Interviewer: The target is a DUF3958 domain-containing protein from Streptococcus equi: MYQKERLDKRLETIAQELKRNEQRFEDYAELSNLAAQLLTEAATTFRSSPDSHLFEGALEEGRYLERKTQASLEQSHEELLGEQRRLYQEEEALTRQLKLVKGKERANEY

The starting binder is a nanobody: QVQLVESGGGLVQAGGSLRLSCAASGSTYSIYLMGWYRQAPGKQRELVAAIRRSGGTKYADSVKGRFTLSRDNAKNTVYLQMNSLKPEDTAVYYCNVMGWRGYWGQGTQVTVSS

Folding the sequences together gives this model.
């Protein structure tokens, strides 16, 4: 029972982290939209300026950072899913072991 | 890779209603933020409504109270119920996932006659 309780807490934590990561994907998408819109408006407004290339350069840098950030978020999400899958497999094994033994083995959880 | 299938556009009289739908398929985290943009002839494409996977919504001021965006997470499908349509709502409506730099549908024409 003690190992089951610890396992349930770890699964709850992973579920919360997965939800937070989902929010990060959505927050990042909204920020990227705003940034792209503002930079595009600036580039249009100052298209005759000698400095117009700076706004276009900022757009390209933003696209690079967006790809890098998205890849990082995807990697973190895949790692969380992998850990969640491993914890569910551990839970199934523990449940099967408890049924076979009929007793309690709190001191041997590790 | 995300694929988007849009439906529901058409011609309607002012004051009428239409319901747009868009089904998305692909990597799960590429489909978290879904929504609709529209573009009228000679105008810039603008956000109409967006919905988070949690159900949180954002609407353009010009459509608040008239349009309702909802989603079915099991189907990765978003629905735009457009009520009290005005001629000013005439545009090509584009389904979108993950914002401006995300994925776009091919667009569906909505025409509101007076």
């Amino acid at each position: 029972m003690y190992q089951k309780e610890r396992l349930d807490k770890r699964l709850e934590t992973i579920a919360q982290e997965l939800k937070r990561n989902e929010q990060r994907f959505e927050d990042y998408a909204e920020l990227s939209n705003l940034a792209a819109q503002l930079l595009t408006e600036a580039a249009t407004t100052f298209r005759s300026s000698p400095d117009s290339h700076l706004f276009e350069g900022a757009l390209e840098e933003g696209r690079y950072l967006e790809r890098k950030t998205q890849a990082s978020l995807e990697q973190s999400h895949e790692e969380l899913l992998g850990e969640q899958r491993r914890l569910y497999q551990e839970e199934e094994a523990l449940t099967r072991q408890l049924k076979l033994v009929k007793g309690k083995e709190r001191a041997n959880e590790y | 890779q995300v694929q988007l299938v849009e439906s529901g556009g058409g011609l309607v009289q002012a004051g009428g209603s239409l319901r747009l739908s868009c089904a998305a398929s692909g990597s799960t985290y590429s489909i978290y933020l879904m929504g609709w943009y529209r573009q009228a002839p000679g105008k810039q494409r603008e956000l109409v409504a967006a919905i988070r996977r949690s159900g949180g919504t954002k609407y353009a001021d010009s459509v608040k109270g008239r349009f309702t965006l909802s989603r079915d997470n099991a189907k990765n499908t978003v629905y735009l119920q457009m009520n009290s349509l005005k001629p000013e709502d005439t545009a090509v409506y584009y389904c979108n996932v993950m914002g401006w730099r995300g994925y776009w549908g091919q667009g569906t024409q909505v025409t509101v006659s007076s």

Where does it sit?

Designer: On a helical face rich in acidic residues, including the target's Glu22, Glu26, Asp27 and Glu30, with nonpolar spots at Phe25 and Ala29. All structures and binding effects here are computed, not measured. Numbering is sequential along each chain rather than by an antibody scheme.

Interviewer: With the start as the template, what do S30T, Y32F and R52H do?

Designer: Binder Ser30 grazes Glu74, Tyr32 lies against Glu22, Phe25 and Glu26 and hydrogen-bonds to His77, and Arg52 forms salt bridges with Glu26, Asp27 and Glu30. The variant is predicted to be very damaging, with no reliable pose. Mostly neutral histidine probably serves that acidic cluster poorly, though no mutation is isolated.

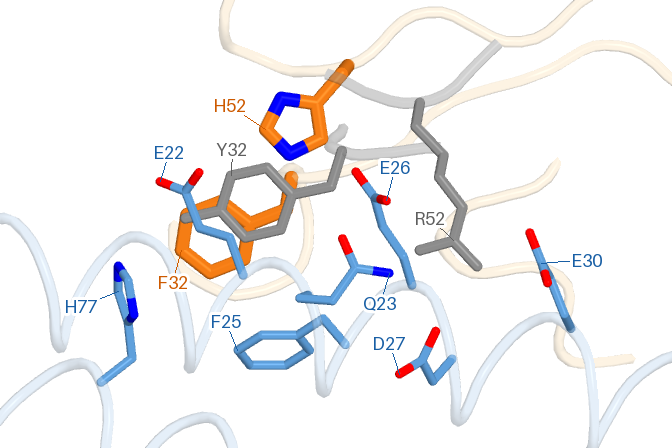
Y32F and R52H near target Phe25, Glu26 and Glu30, with old side chains gray, new ones orange and target residues blue. In every panel, a dashed line is a polar contact in that particular model; the description keeps to bonds found in a majority of the models.

Interviewer: And Y29G with L33H?

Designer: Binder Tyr29 contacts Phe25, Glu74, His77 and Glu78, while Leu33 brushes Glu26, Ala29 and Glu30. This pair is predicted to be severely damaging. No convincing placement emerges, perhaps because glycine gives up the ring's packing.

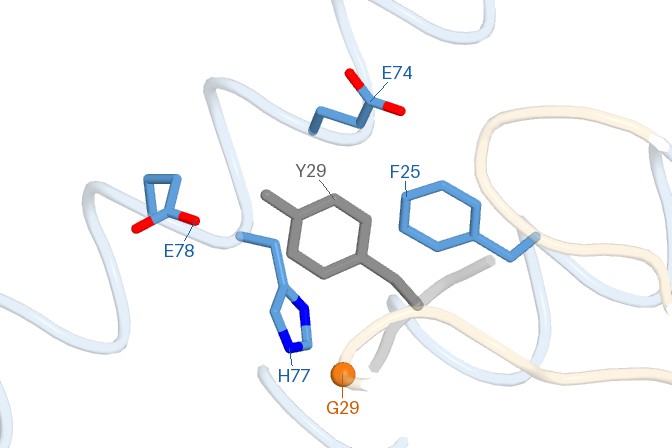
Y29G overlaid on the template's pose, beside target Phe25, Glu74, His77 and Glu78.

Interviewer: What about Y29L, L33G and R101G?

Designer: Besides those same CDR1 residues, this replaces binder Arg101, which pairs with Glu66 but sits near the target's positive Arg63. The predicted effect is very damaging. Without a dependable pose, contacts cannot assign blame.

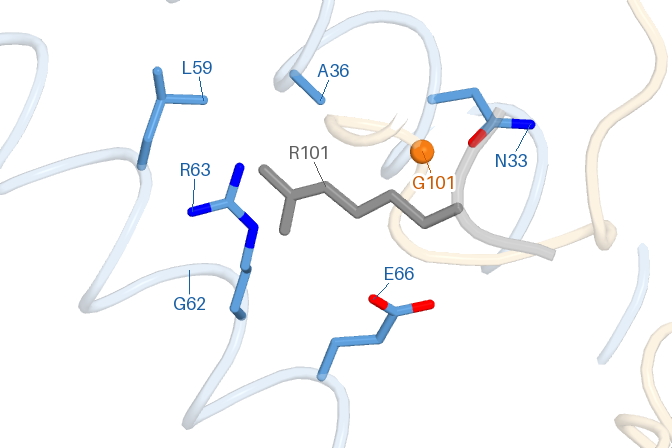
R101G near target Arg63 and Glu66.

Interviewer: L33T with G99N?

Designer: Binder Leu33 makes only light contact, as does Gly99 with target Asn33. The variant is predicted to be highly damaging and has no settled pose. Losing leucine's nonpolar bulk may matter.

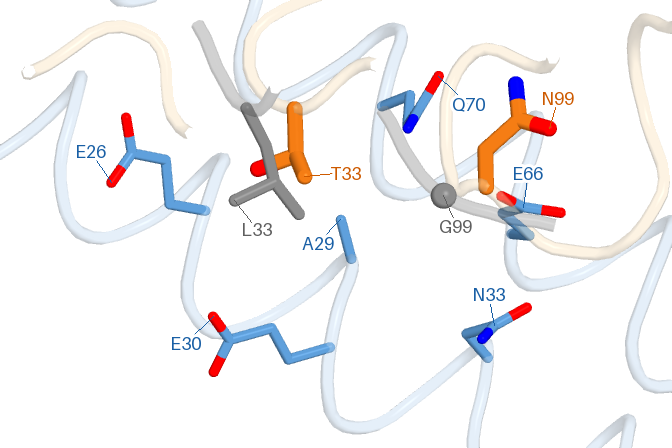
L33T and G99N near target Ala29, Asn33 and Glu66.

Interviewer: M98G with R101G?

Designer: In CDR3, Met98 rests on target Phe25, and Arg101 lies by Glu66 and Arg63. This is predicted to be advantageous and becomes the template. Gly98's backbone hydrogen-bonds to Gln70, and Gly101's to Ser32 and Glu66. Binder Leu33 and Gln44 gain packing on Ala29 and Thr40, respectively. Shedding bulk and a repulsive charge may let the loop settle closer.

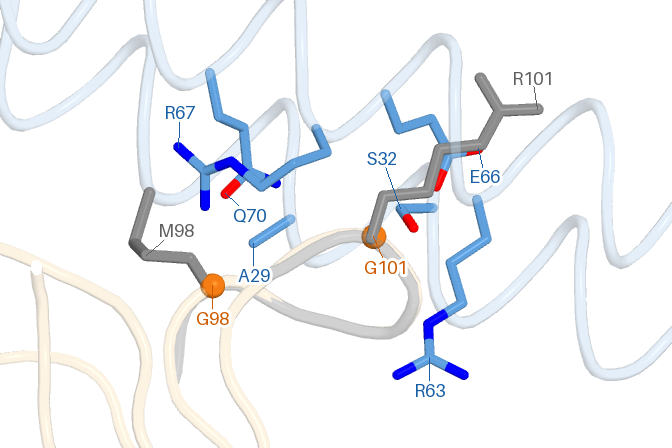
R101G and M98G, with the old binder overlaid on the new pose, near target Ser32, Glu66 and Gln70.

Interviewer: How do S27R and I31D fare?

Designer: Binder Ser27 hydrogen-bonds to Glu78, and Ile31 leans on His77. Replacing them is predicted to be very damaging, leaving the placement uncertain. Aspartate plausibly suits this acidic surface poorly.

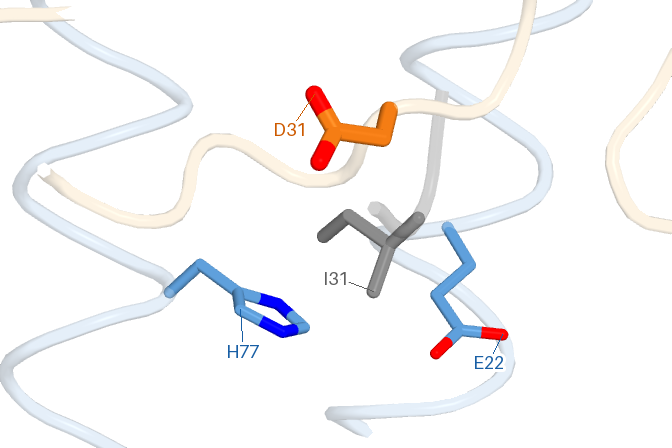
I31D overlaid on the template's pose, near target Glu22 and His77.

Interviewer: G98P with G99N?

Designer: Binder Gly98 bonds to Gln70, and Gly99 skims Ala29, Ser32 and Asn33. The pair is predicted to be damaging. In a shifted pose, Pro98 meets Ala29 and Asn33, and Asn99 meets Asn33 and Glu66. These gains may not repay the lost Gln70 bond and contacts lost by binder Leu33, Tyr37 and Gln44.

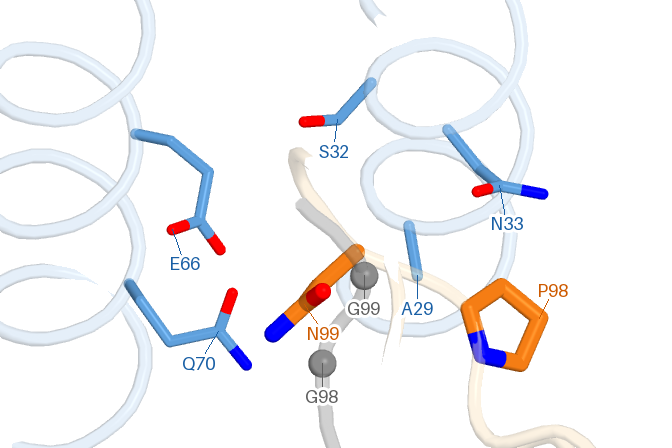
G99N and G98P near target Ala29, Asn33, Glu66 and Gln70.

Interviewer: S27M, Y32V and Y103Q?

Designer: Binder Ser27 and Tyr103 hydrogen-bond to Glu78 and Glu74, respectively, and Tyr32 rests on Phe25 and Glu74. The trio is predicted to be severely damaging, with no trustworthy pose. Removing two aromatic rings could cost too much contact.

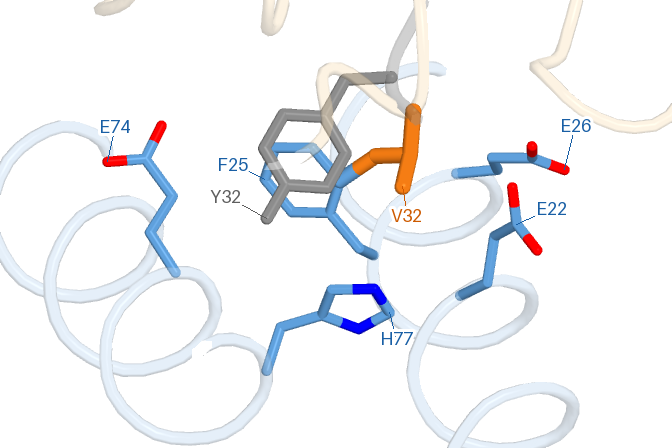
Y32V near target Phe25 and Glu74.

Interviewer: And Y103Q with R52E?

Designer: Binder Tyr103 bonds to Glu74, and Arg52 bridges Glu26, Asp27 and Glu30. This is predicted to be very damaging. No clear pose forms, and charge repulsion is a likely cause, although Y103Q may contribute.

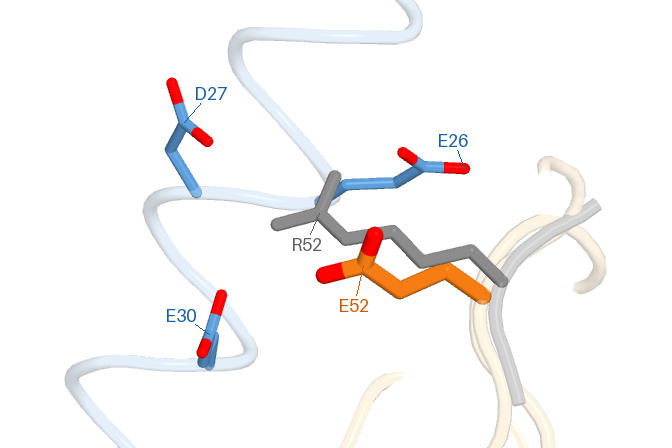
R52E beside target Glu26, Asp27 and Glu30.

Interviewer: What happens with G99S and G101S?

Designer: Binder Gly99 makes only glancing contacts, while Gly101's backbone bonds to Ser32 and Glu66. The serines are predicted to be damaging. Both hydrogen-bond to Glu66, and Ser99 also to Gln70, but binder Gly98 loses its Gln70 bond and Trp100 its Arg63 contact. Extra hydrogen bonds apparently need not improve the fit.

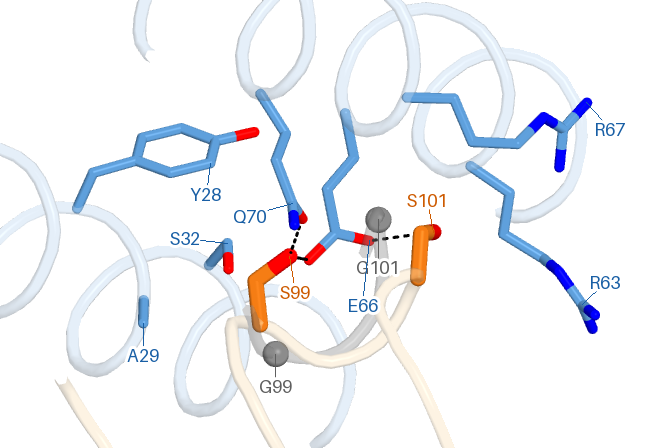
G101S and G99S near target Glu66, Arg67 and Gln70.

Interviewer: K58P with Y103W?

Designer: Binder Lys58 forms a salt bridge with Glu30, and Tyr103 bonds to Glu74. The variant is predicted to be highly damaging. Proline hardly reaches Glu30 and tryptophan finds no lasting contact, so either loss could be responsible.

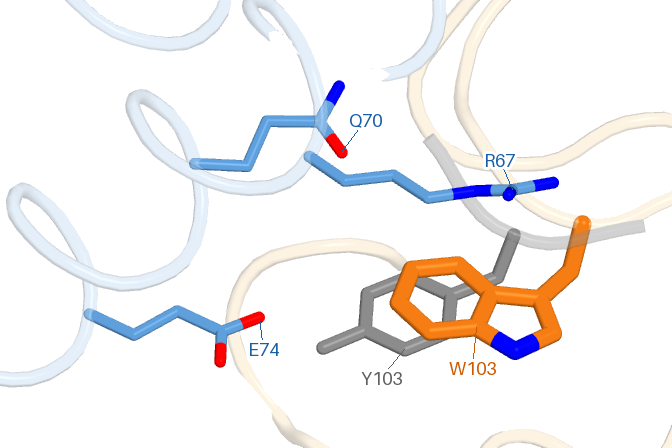
Y103W near target Arg67, Gln70 and Glu74.

Interviewer: L33H with G102A?

Designer: Binder Leu33 nestles against Glu26, Ala29 and Glu30, and Gly102 grazes Arg67 and Gln70. Together the mutations are predicted to be very damaging, with no credible pose. Polar histidine may fit poorly over Ala29.

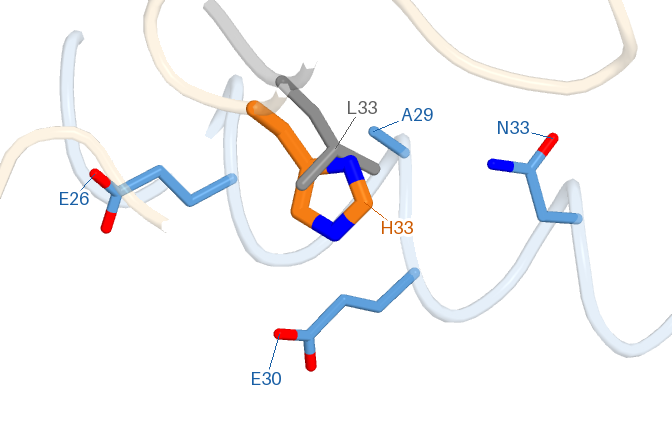
L33H near target Glu26, Ala29 and Glu30.

Interviewer: W100F with G102P?

Designer: Binder Trp100 contacts Ala36, Leu59 and Arg63, with backbone bonds to Ser32 and Asn33, while Gly102 touches little. This is predicted to be damaging. The pose moves, and Phe100 packs broadly and bonds to Glu66, while Pro102 only brushes Arg63. Losing the earlier backbone bonds, including Gly98's, may outweigh the gains.

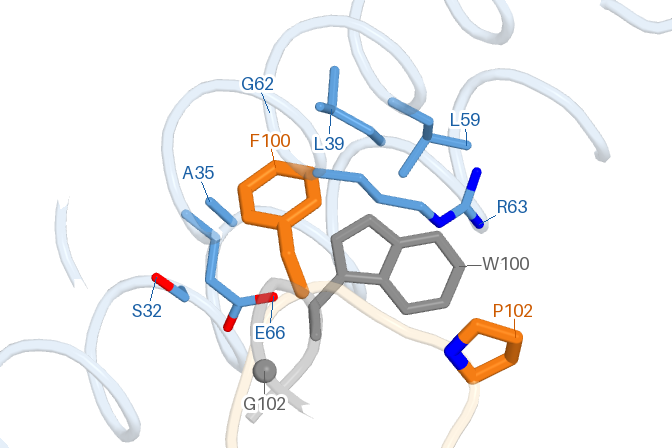
W100F and G102P near target Ser32, Leu59, Arg63 and Glu66.

Interviewer: Y29V, Y32F and G99N?

Designer: In this template, binder Tyr29 has no stable contact, Tyr32 rests on Phe25 and Glu74, and Gly99 skims Ala29, Ser32 and Asn33. The combination is predicted to be advantageous and becomes the template. The pose shifts: Val29 meets Phe25, Glu74 and His77, Phe32 meets Glu22, Phe25, Glu26 and His77, and Asn99 meets Tyr28, Ala29 and Glu66. Better packing is a plausible reason. Y32F and G99N also appear in damaging variants, so context seems to matter.

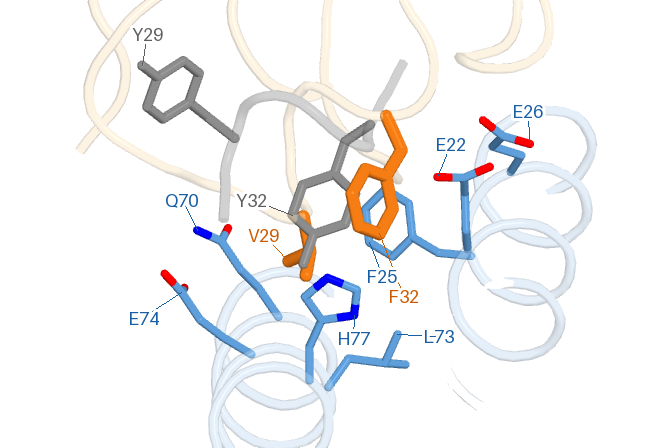
Y32F and Y29V near target Phe25, Glu74 and His77.

Interviewer: S27L with S54N?

Designer: Binder Ser27 lightly touches Gln70 and Glu74, as Ser54 does Lys19 and Glu22. The pair is predicted to be severely damaging, with no reliable pose. Such faint contacts do not explain why.

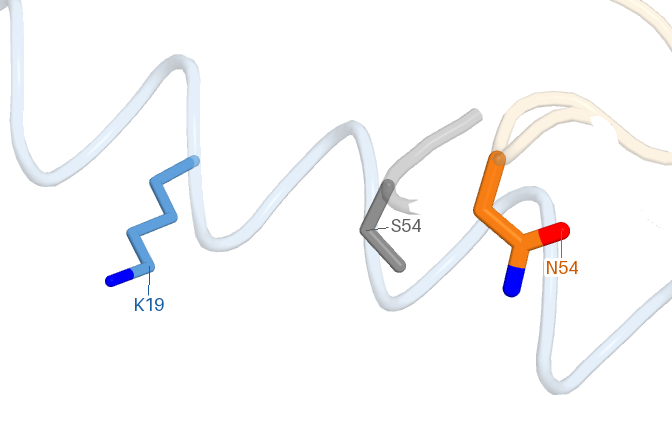
S54N near target Lys19.

Interviewer: S54R with G102A?

Designer: Binder Ser54 borders Lys19 and Glu22, and Gly102 now grazes Asn33. This variant is predicted to be advantageous and is carried forward. Arg54 forms a salt bridge with Glu22, which binder Arg53 loses, and Ala102 packs against Glu66. Together these may outweigh placing Arg54 against the target's positive Lys19.

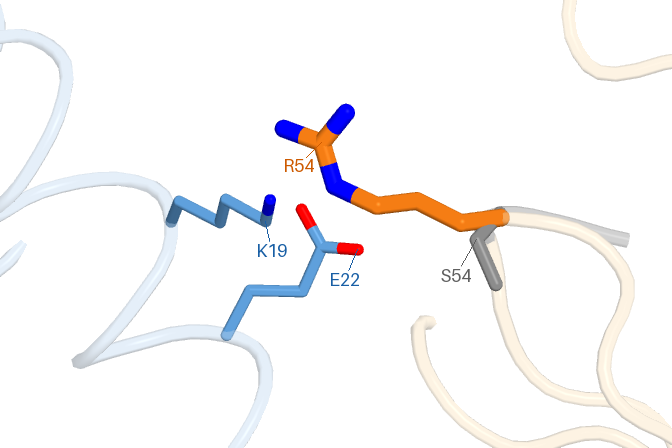
S54R beside target Lys19 and Glu22.

Interviewer: Which design is best overall?

Designer: The one carrying Y29V, Y32F, S54R, M98G, G99N, R101G and G102A: QVQLVESGGGLVQAGGSLRLSCAASGSTVSIFLMGWYRQAPGKQRELVAAIRRRGGTKYADSVKGRFTLSRDNAKNTVYLQMNSLKPEDTAVYYCNVGNWGAYWGQGTQVTVSS

It is predicted to be far better than the start, with moderate confidence in its interface.

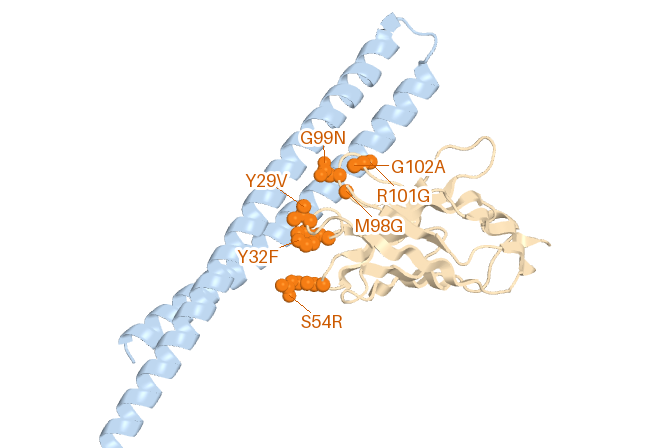
The final complex, with the target pale blue, the binder pale orange and side chains that differ from the start as orange spheres.

Interviewer: What does this target want from a binder?

Designer: The predictions favor positive side chains at binder positions 52, 54 and 58, facing the acidic stretch from Glu22 to Glu30. In CDR1, they favor nonpolar Val29, Phe32 and Leu33 over the target's His77, Phe25 and Ala29. In CDR3, they favor glycines at 98 and 101, whose backbones bond to target Asn33, with Trp100 packing broadly and compact Asn99 and Ala102 against Glu66.

They disfavor variants that add acidic residues, introduce prolines, or replace binder Leu33, Arg52, Ser27 or Tyr103. Because every variant combines mutations, each single-position preference remains an inference.